Q: The target is acylphosphatase from Rhodopseudomonas palustris.

Target sequence: MSTTIRQVMVRGRVQGVGYRAWLAMTAEAQGLEGWVRNRRDGSVEALLAGRETVVAEMISRCRTGPSAAHVDEVIVEEAGQDALNLRYAGERFSILSTL

Starting minibinder sequence: SALSPRHAGRLYLDVFKYLRAAAQGDREAMRRVAEEVREVLRRAGFEGVAEAVLEIIERELRENPGITEEQLEEHANRIMAEADRLLEAAR

Structure prediction before any mutation:
């Protein structure tokens, strides 16, 4: 079974509402690796790596997000292993600085 | 900031988790997360002021009873700003 890696861009009222914390906590609880960050355009960007069904389930949950969020759009793209290099050393899942 | 981006991100997550546990009345989770806070601060070189950072969190909770899920991010950000000022002063 190969590792699935997906880049996820979430648009809507998704910053300032606990989206990053919710995503990190949920992904870590599912055993996923990756990272999450705010983007200056108002979106939240994440990288999710793990088993295909678990990644798909997490992406489905991203369409709702935490209770305070209002998600308008979730765009999903394939990503390569090198995208995981943005994680901080020694962390399986990182919260990155705003880009 | 007194913390590296790595440690700041981790502390932010722990602060958020602590506030959420408090909002849910989950005291066991609060104790567990408090240990996570102590550990991130120890790794960042701030073990000597870890209890002061925890007190910042507790004061926010005392001054804002009834924090809702919608309010967690706002309070977490306030705590992080105050913690950063304390850590800058301690370094």
């Amino acid at each position: 079974m190969s590792t699935t890696i997906r880049q996820v861009m979430v648009r809507g009222r998704v910053q300032g509402v606990g989206y990053r914390a919710w995503l990190a906590m949920t992904a870590e609880a599912q055993g996923l690796e990756g990272w999450v960050r705010n983007r200056r355009d108002g979106s939240v960007e994440a990288l999710l790596a793990g088993r295909e069904t678990v990644v798909a389930e997490m992406i489905s949950r991203c369409r709702t997000g935490p209770s305070a969020a209002h998600v308008d759009e979730v765009i999903v793209e394939e990503a390569g292993q090198d995208a995981l290099n943005l994680r901080y050393a020694g962390e399986r899942f990182s919260i990155l600085s705003t880009l | 900031s007194a913390l590296s981006p790595r440690h700041a991100g981790r502390l932010y997550l722990d602060v958020f988790k602590y506030l959420r546990a408090a909002a849910q009345g989950d005291r066991e989770a609060m104790r567990r997360v408090a240990e996570e806070v102590r550990e991130v601060l120890r790794r960042a070189g701030f073990e000597g002021v870890a209890e002061a950072v925890l007190e910042i969190i507790e004061r926010e909770l005392r001054e804002n009873p009834g924090i809702t899920e919608e309010q967690l991010e706002e309070h977490a950000n306030r705590i992080m700003a105050e913690a950063d000022r304390l850590l800058e002063a301690a370094r």

A: Every structure and binding outcome discussed here is a computational prediction, not a measurement.

Q: With the starting design as the parent, what do G9M and Y12A in the binder's first helix do?

A: Together they are predicted to weaken binding. In the parent, Y12 rests against the target's R20, A21 and I95, while G9 grazes I95. The mutant sits differently on the target, and neither new residue keeps a stable contact. Losing the aromatic ring may be responsible, but so may adding bulk at position 9.

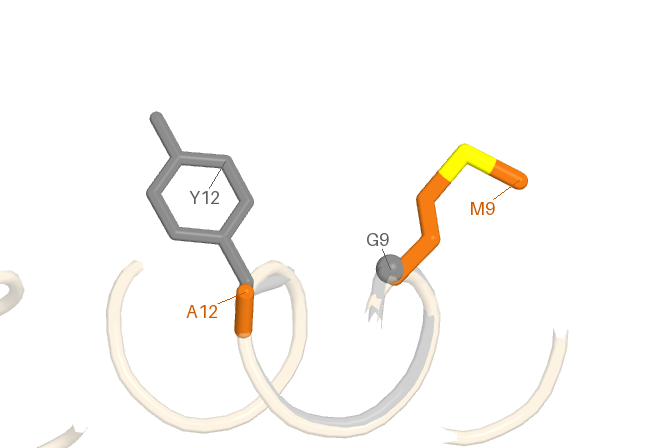
G9M and Y12A are shown with the old binder laid onto the new pose, old side chains in gray and new in orange; target residues, blue in close-ups, are too distant to appear here. Throughout, dashed lines are the polar contacts of just the one model drawn; the text counts only contacts that most of the models share.

Q: What about R6Y with R20L, in the same helix?

A: This pair is expected to reduce affinity sharply. The parent's R6 lies against the target's Y88, hydrogen bonds to the backbone of A89 and forms a salt bridge with E91, while the binder's R20 touches target M25. The mutant cannot be placed reliably, and the effects of the two mutations cannot be separated.

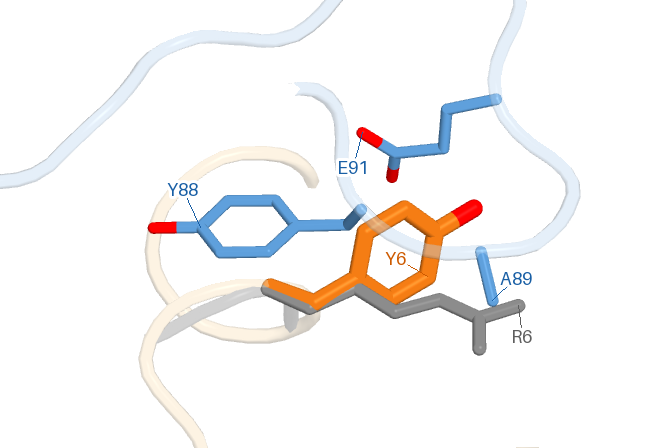
R6Y is shown with target Y88, A89 and E91, the mutant laid onto the parent's pose.

Q: How does P5I fare?

A: It is predicted to weaken binding greatly. P5, near the start of the first helix, only brushes the target's Y88 and S97, yet the mutant has no dependable binding pose. Such light contacts explain little. Proline's rigid ring may help define where the helix begins.

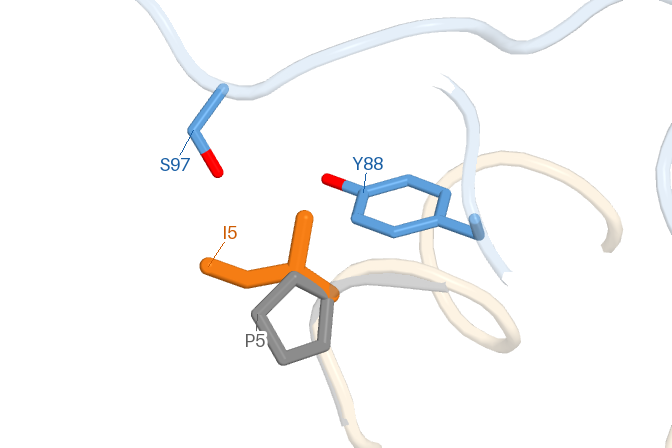
P5I is shown with target Y88 and S97, the mutant laid onto the parent's pose.

Q: And K17M, farther along that helix?

A: The mutation is expected to reduce affinity. Methionine leans on target M25 just as lysine does, but carries no charge. Elsewhere, binder L13 loses touch with target A24, while binder E73 gains hydrogen bonds to the backbone of target V17 and G18. These mixed changes offer no clear explanation.

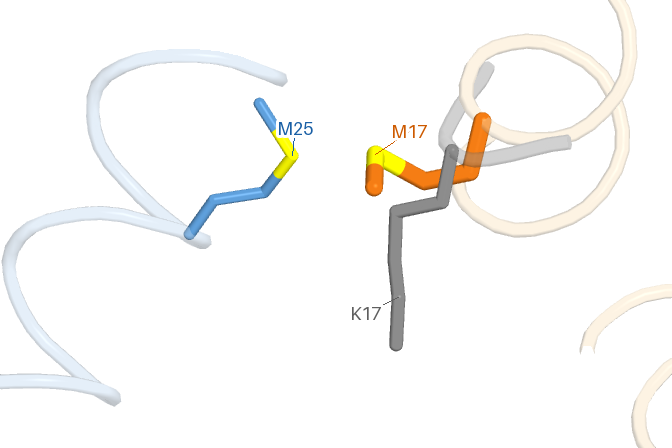
K17M is shown beside target M25.

Q: What happens with R6V alone?

A: Binding is predicted to weaken severely. No reliable pose remains to replace the one in which R6 meets the target's Y88, A89 and E91. Valine is short and branches close to the backbone, so it may both lack the reach to that loop and suit the helix poorly.

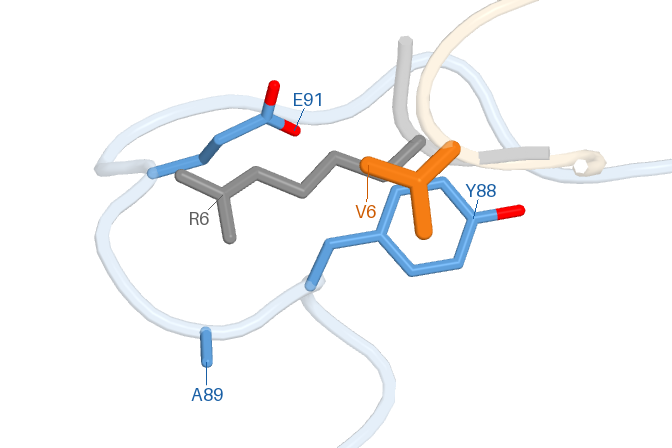
R6V is shown with target Y88, A89 and E91.

Q: What comes of combining R10L and Y12W?

A: The combination is expected to reduce affinity greatly. The parent's R10 forms salt bridges with the target's E28 and E91 and a hydrogen bond to the backbone of F93, none of which a leucine side chain can supply. The binder shifts position, and neither L10 nor W12 holds a lasting contact. Tryptophan may also fit poorly where tyrosine sat, so either mutation could be responsible.

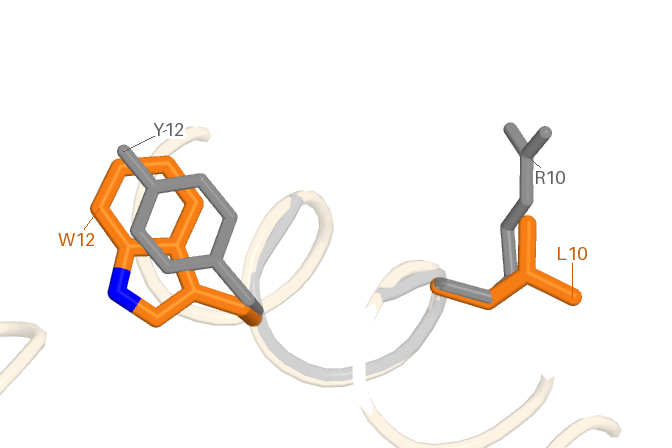
R10L and Y12W are shown with the old binder laid onto the new pose and no target residue close enough to draw.

Q: And valine at position 5, P5V?

A: Like isoleucine, it is predicted to weaken binding greatly. Proline's faint touch on target Y88 and S97 gives way to an uncertain pose. Both replacements are hydrophobic, which suggests that proline contributes backbone shape more than a greasy surface.

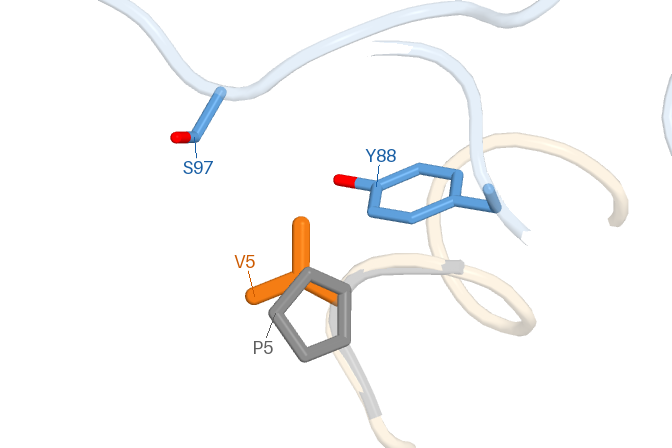
P5V is shown near target Y88 and S97.

Q: What does R62E do in the binder's third helix?

A: It is expected to enhance affinity, and this mutant becomes the parent. Neither residue makes a persistent contact with the target, so the interface does not explain the gain. Reversing the charge might act through the binder's own fold or its overall electrostatics.

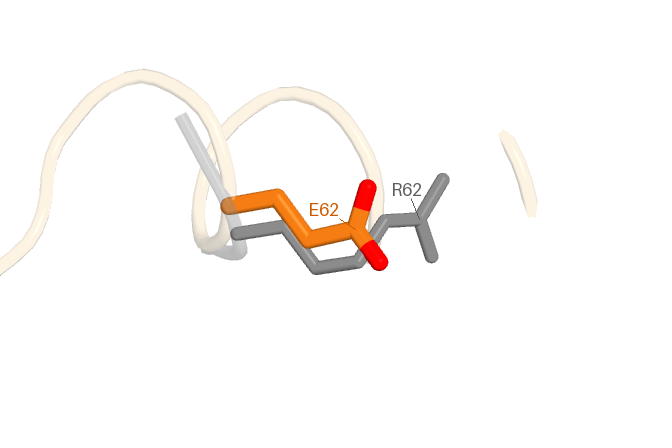
R62E is shown with no target residue near enough to draw.

Q: Suppose S4E and F16Y are added to that parent.

A: They are predicted to strengthen binding, and both are carried forward with R62E. Position 4, in a binder loop, has no stable target contact before or after. In the first helix, Y16 covers the target's G18, A21 and M25 as phenylalanine does, keeping the ring and adding a hydroxyl. The contacts do not reveal which mutation helps.

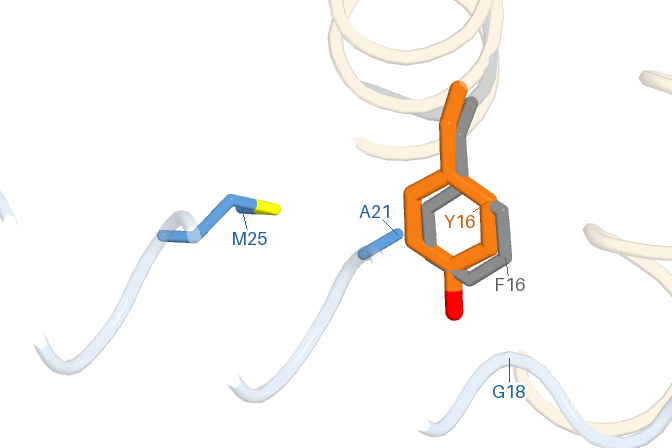
F16Y is shown against target G18, A21 and M25.

Q: How does R10K compare?

A: Affinity is expected to stay about the same, so the parent keeps R10. Lysine only skims the target's E28, E91 and F93, where arginine makes salt bridges and a backbone hydrogen bond. A positive charge near those glutamates may matter more than the exact bonds.

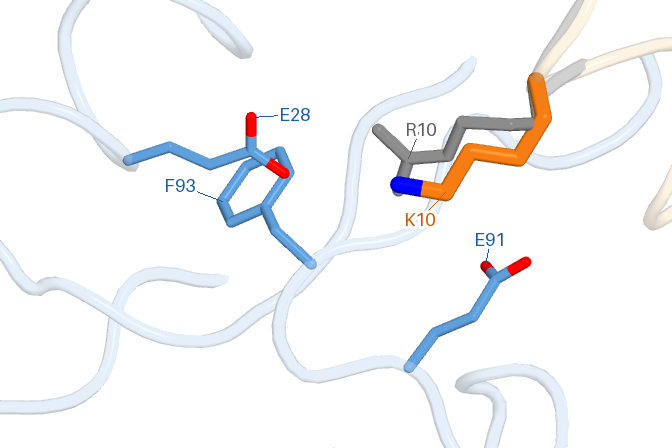
R10K is shown with target E28, E91 and F93.

Q: What about E73D, in the binder's fourth helix?

A: That mutation is predicted to weaken binding. Aspartate still nestles against the target's loop of G16, V17 and G18, but the salt bridge to target R20 disappears. With the same charge on a side chain one carbon shorter, the likely problem is reach.

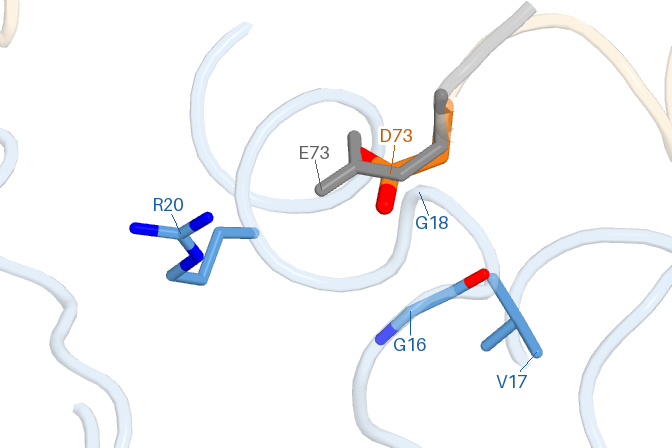
E73D is shown with target G16, V17, G18 and R20.

Q: What does R20H do to the binder's own R20?

A: It is expected to enhance affinity greatly, and it joins S4E, F16Y and R62E in the new parent. Histidine touches target M25 as arginine does, but nearby contacts rearrange. Binder Y16 trades target G18 for W22, and binder K17 gains a salt bridge with target E28. Meanwhile, binder R10 loses its bridge to target E91, and binder Y12 leaves target R20. The compact ring may let the first helix settle more favorably against the target's helix.

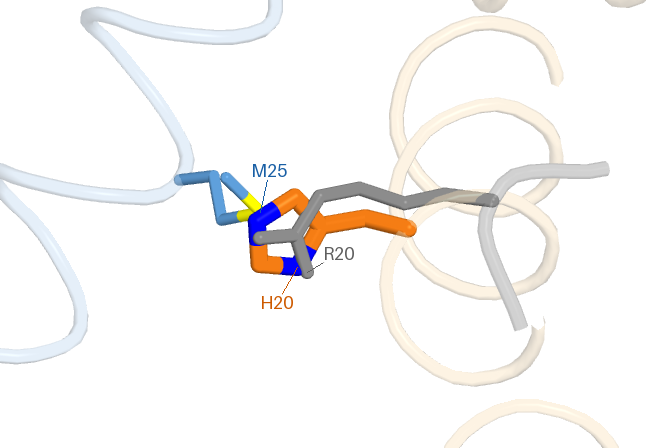
R20H is shown beside target M25.

Q: And L13I, in the middle of the first helix?

A: Binding is predicted to weaken. Leucine spans the target's A21, A24, M25 and I95, whereas isoleucine retains only A24 and I95. The two are the same size, so the position of the branch probably decides how well this hydrophobic patch is filled.

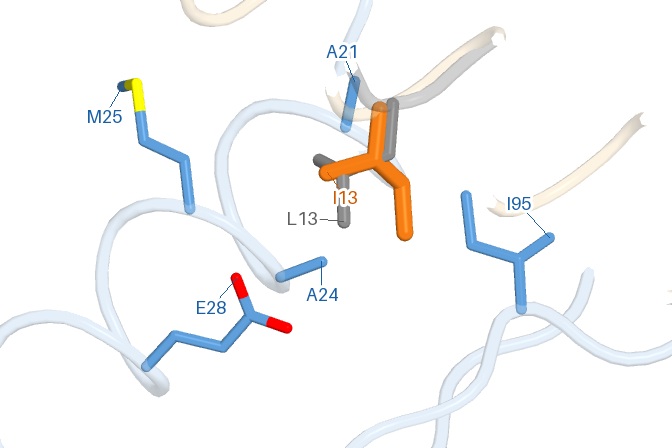
L13I is shown with target A21, A24, M25, E28 and I95.

Q: What do Y12L and K17I do together?

A: They are expected to reduce affinity steeply. In the parent, Y12 lies on target A21 and I95, and K17 both touches target M25 and pairs with E28. The mutant has no trustworthy pose. It gives up an aromatic ring and a positive charge at once, and either loss could matter.

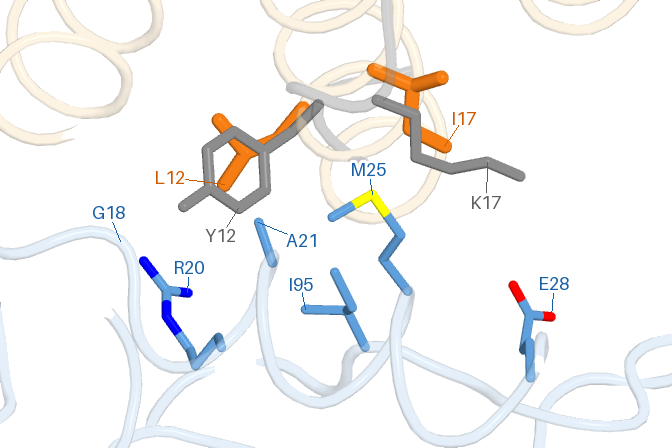
Y12L and K17I are shown with target residues including A21, M25, E28 and I95.

Q: How does E69D, in the fourth helix, turn out?

A: Predicted binding is essentially unchanged, and the parent keeps E69. Either acid only grazes target S67, so side-chain length seems to matter little at this edge of the interface.

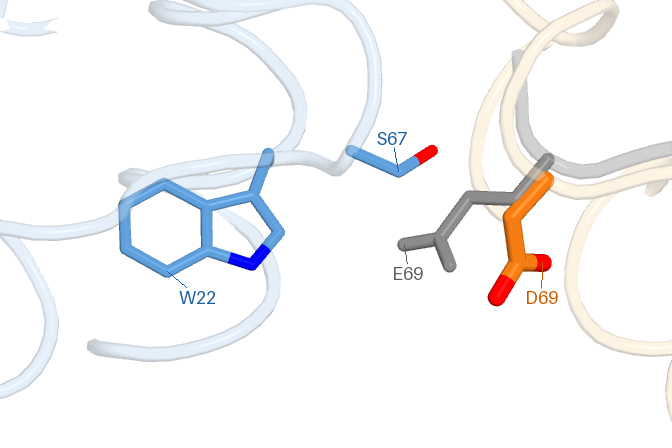
E69D is shown near target W22 and S67.

Q: What about R6M?

A: It is expected to leave affinity much as it is, and R6 stays. In this parent, R6 simply rests on target Y88. Methionine keeps that contact and also touches target E91, while binder R10 regains its salt bridge to E91. A long, flexible chain may be what position 6 needs, although the valine and tyrosine mutants come from a different parent.

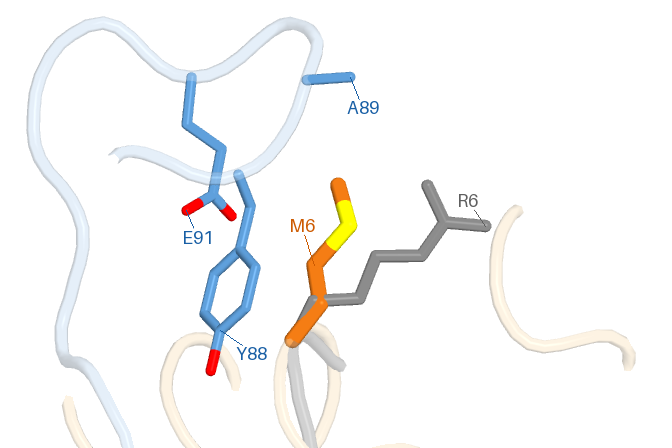
R6M is shown with target Y88, A89 and E91.

Q: And R6M together with Y12S?

A: This mutant is predicted to weaken binding greatly. M6 again meets target Y88 and E91, but S12 loses tyrosine's hold on target A21 and I95. Binder R10's restored bridge to E91 and a backbone hydrogen bond from binder E70 to target S67 do not compensate. Since R6M alone changes little, the loss points to Y12S, probably because serine is too small and polar to cover that surface.

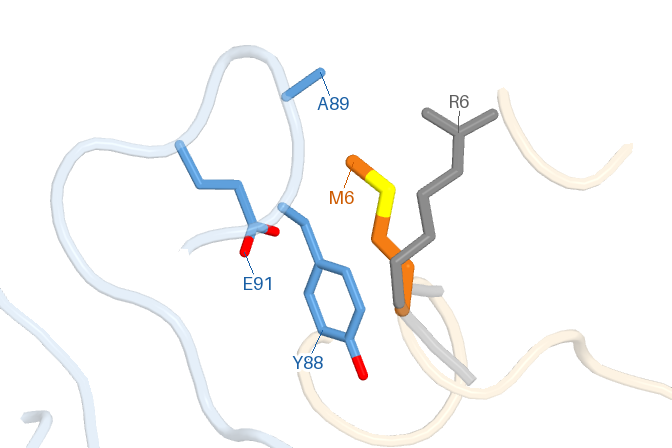
R6M, from the mutant that also carries Y12S, is shown with target Y88, A89 and E91.

Q: What is the effect of H20A?

A: It is expected to reduce affinity. Alanine still touches target M25, so the contact partner alone does not account for the difference. Histidine's ring presumably fills the space better than either a methyl group or a long arginine.

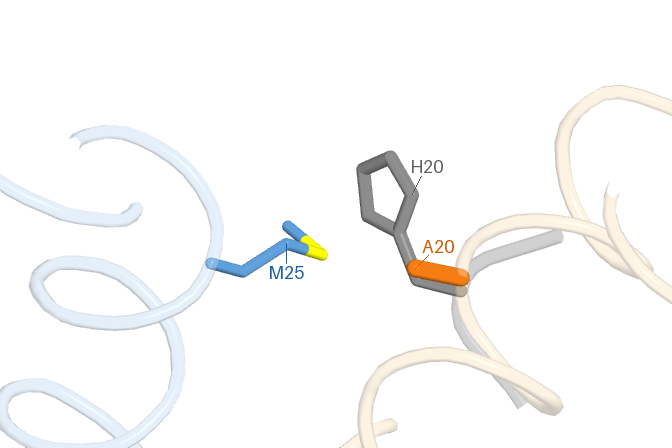
H20A is shown beside target M25.

Q: How about Y12Q with E73Q?

A: The pair is predicted to weaken binding sharply. Q12 does not maintain tyrosine's contacts with target A21 and I95, and Q73 keeps target V17 and G18 but loses G16. Binder E70 again gains a backbone hydrogen bond to target S67. The result resembles that of Y12S, though removing the charge at position 73 may contribute.

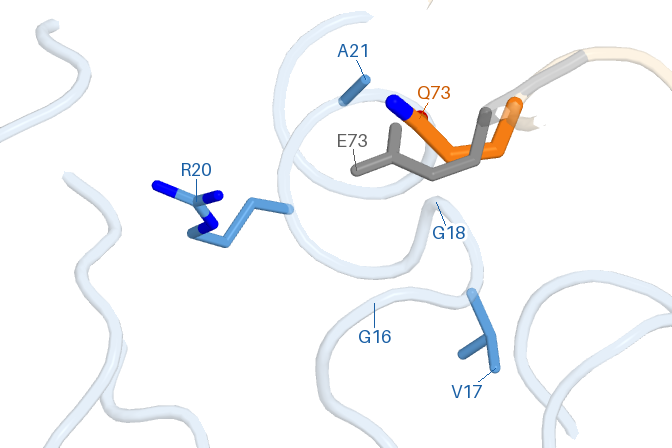
E73Q is shown with target G16, V17, G18, R20 and A21.

Q: Which design ranks highest overall?

A: The parent carrying S4E, F16Y, R20H and R62E, which is predicted to bind far more strongly than the starting design and has a confidently modelled interface.

Its sequence: SALEPRHAGRLYLDVYKYLHAAAQGDREAMRRVAEEVREVLRRAGFEGVAEAVLEIIERELEENPGITEEQLEEHANRIMAEADRLLEAAR

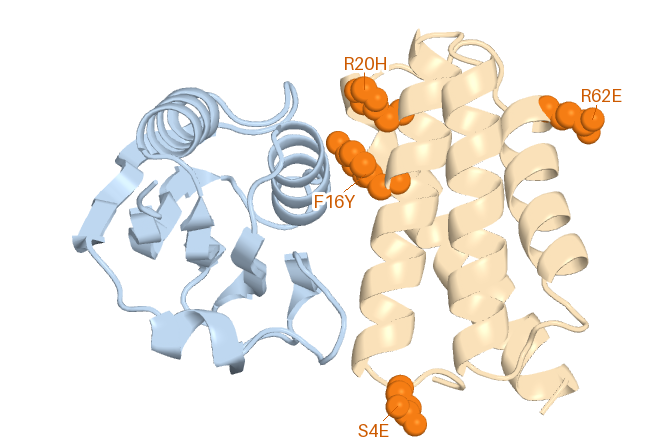
The final complex is shown with the target in pale blue, the binder in pale orange and the side chains that differ from the start as orange spheres.

Q: What does this target want from a binder?

A: The predictions favor a helix that covers the target's hydrophobic patch around A21, M25 and I95. On the binder, that means tyrosine at 12, leucine at 13, an aromatic ring at 16 and histidine at 20. They also favor positive side chains at 10 and 17 near target E28, a long arginine or methionine at 6 against target Y88, and proline at 5. In the fourth helix, glutamate at 73 is preferred against the target's G16 to G18 loop, and away from the interface glutamate outranks arginine at 62.

They disfavor valine or isoleucine at binder position 5, valine at 6, isoleucine at 13, methionine at 17, alanine at 20 and aspartate at 73. Every mutant lacking Y12 is also predicted to bind more weakly, although each carries a second mutation, and the clearest warning there is against a small polar replacement.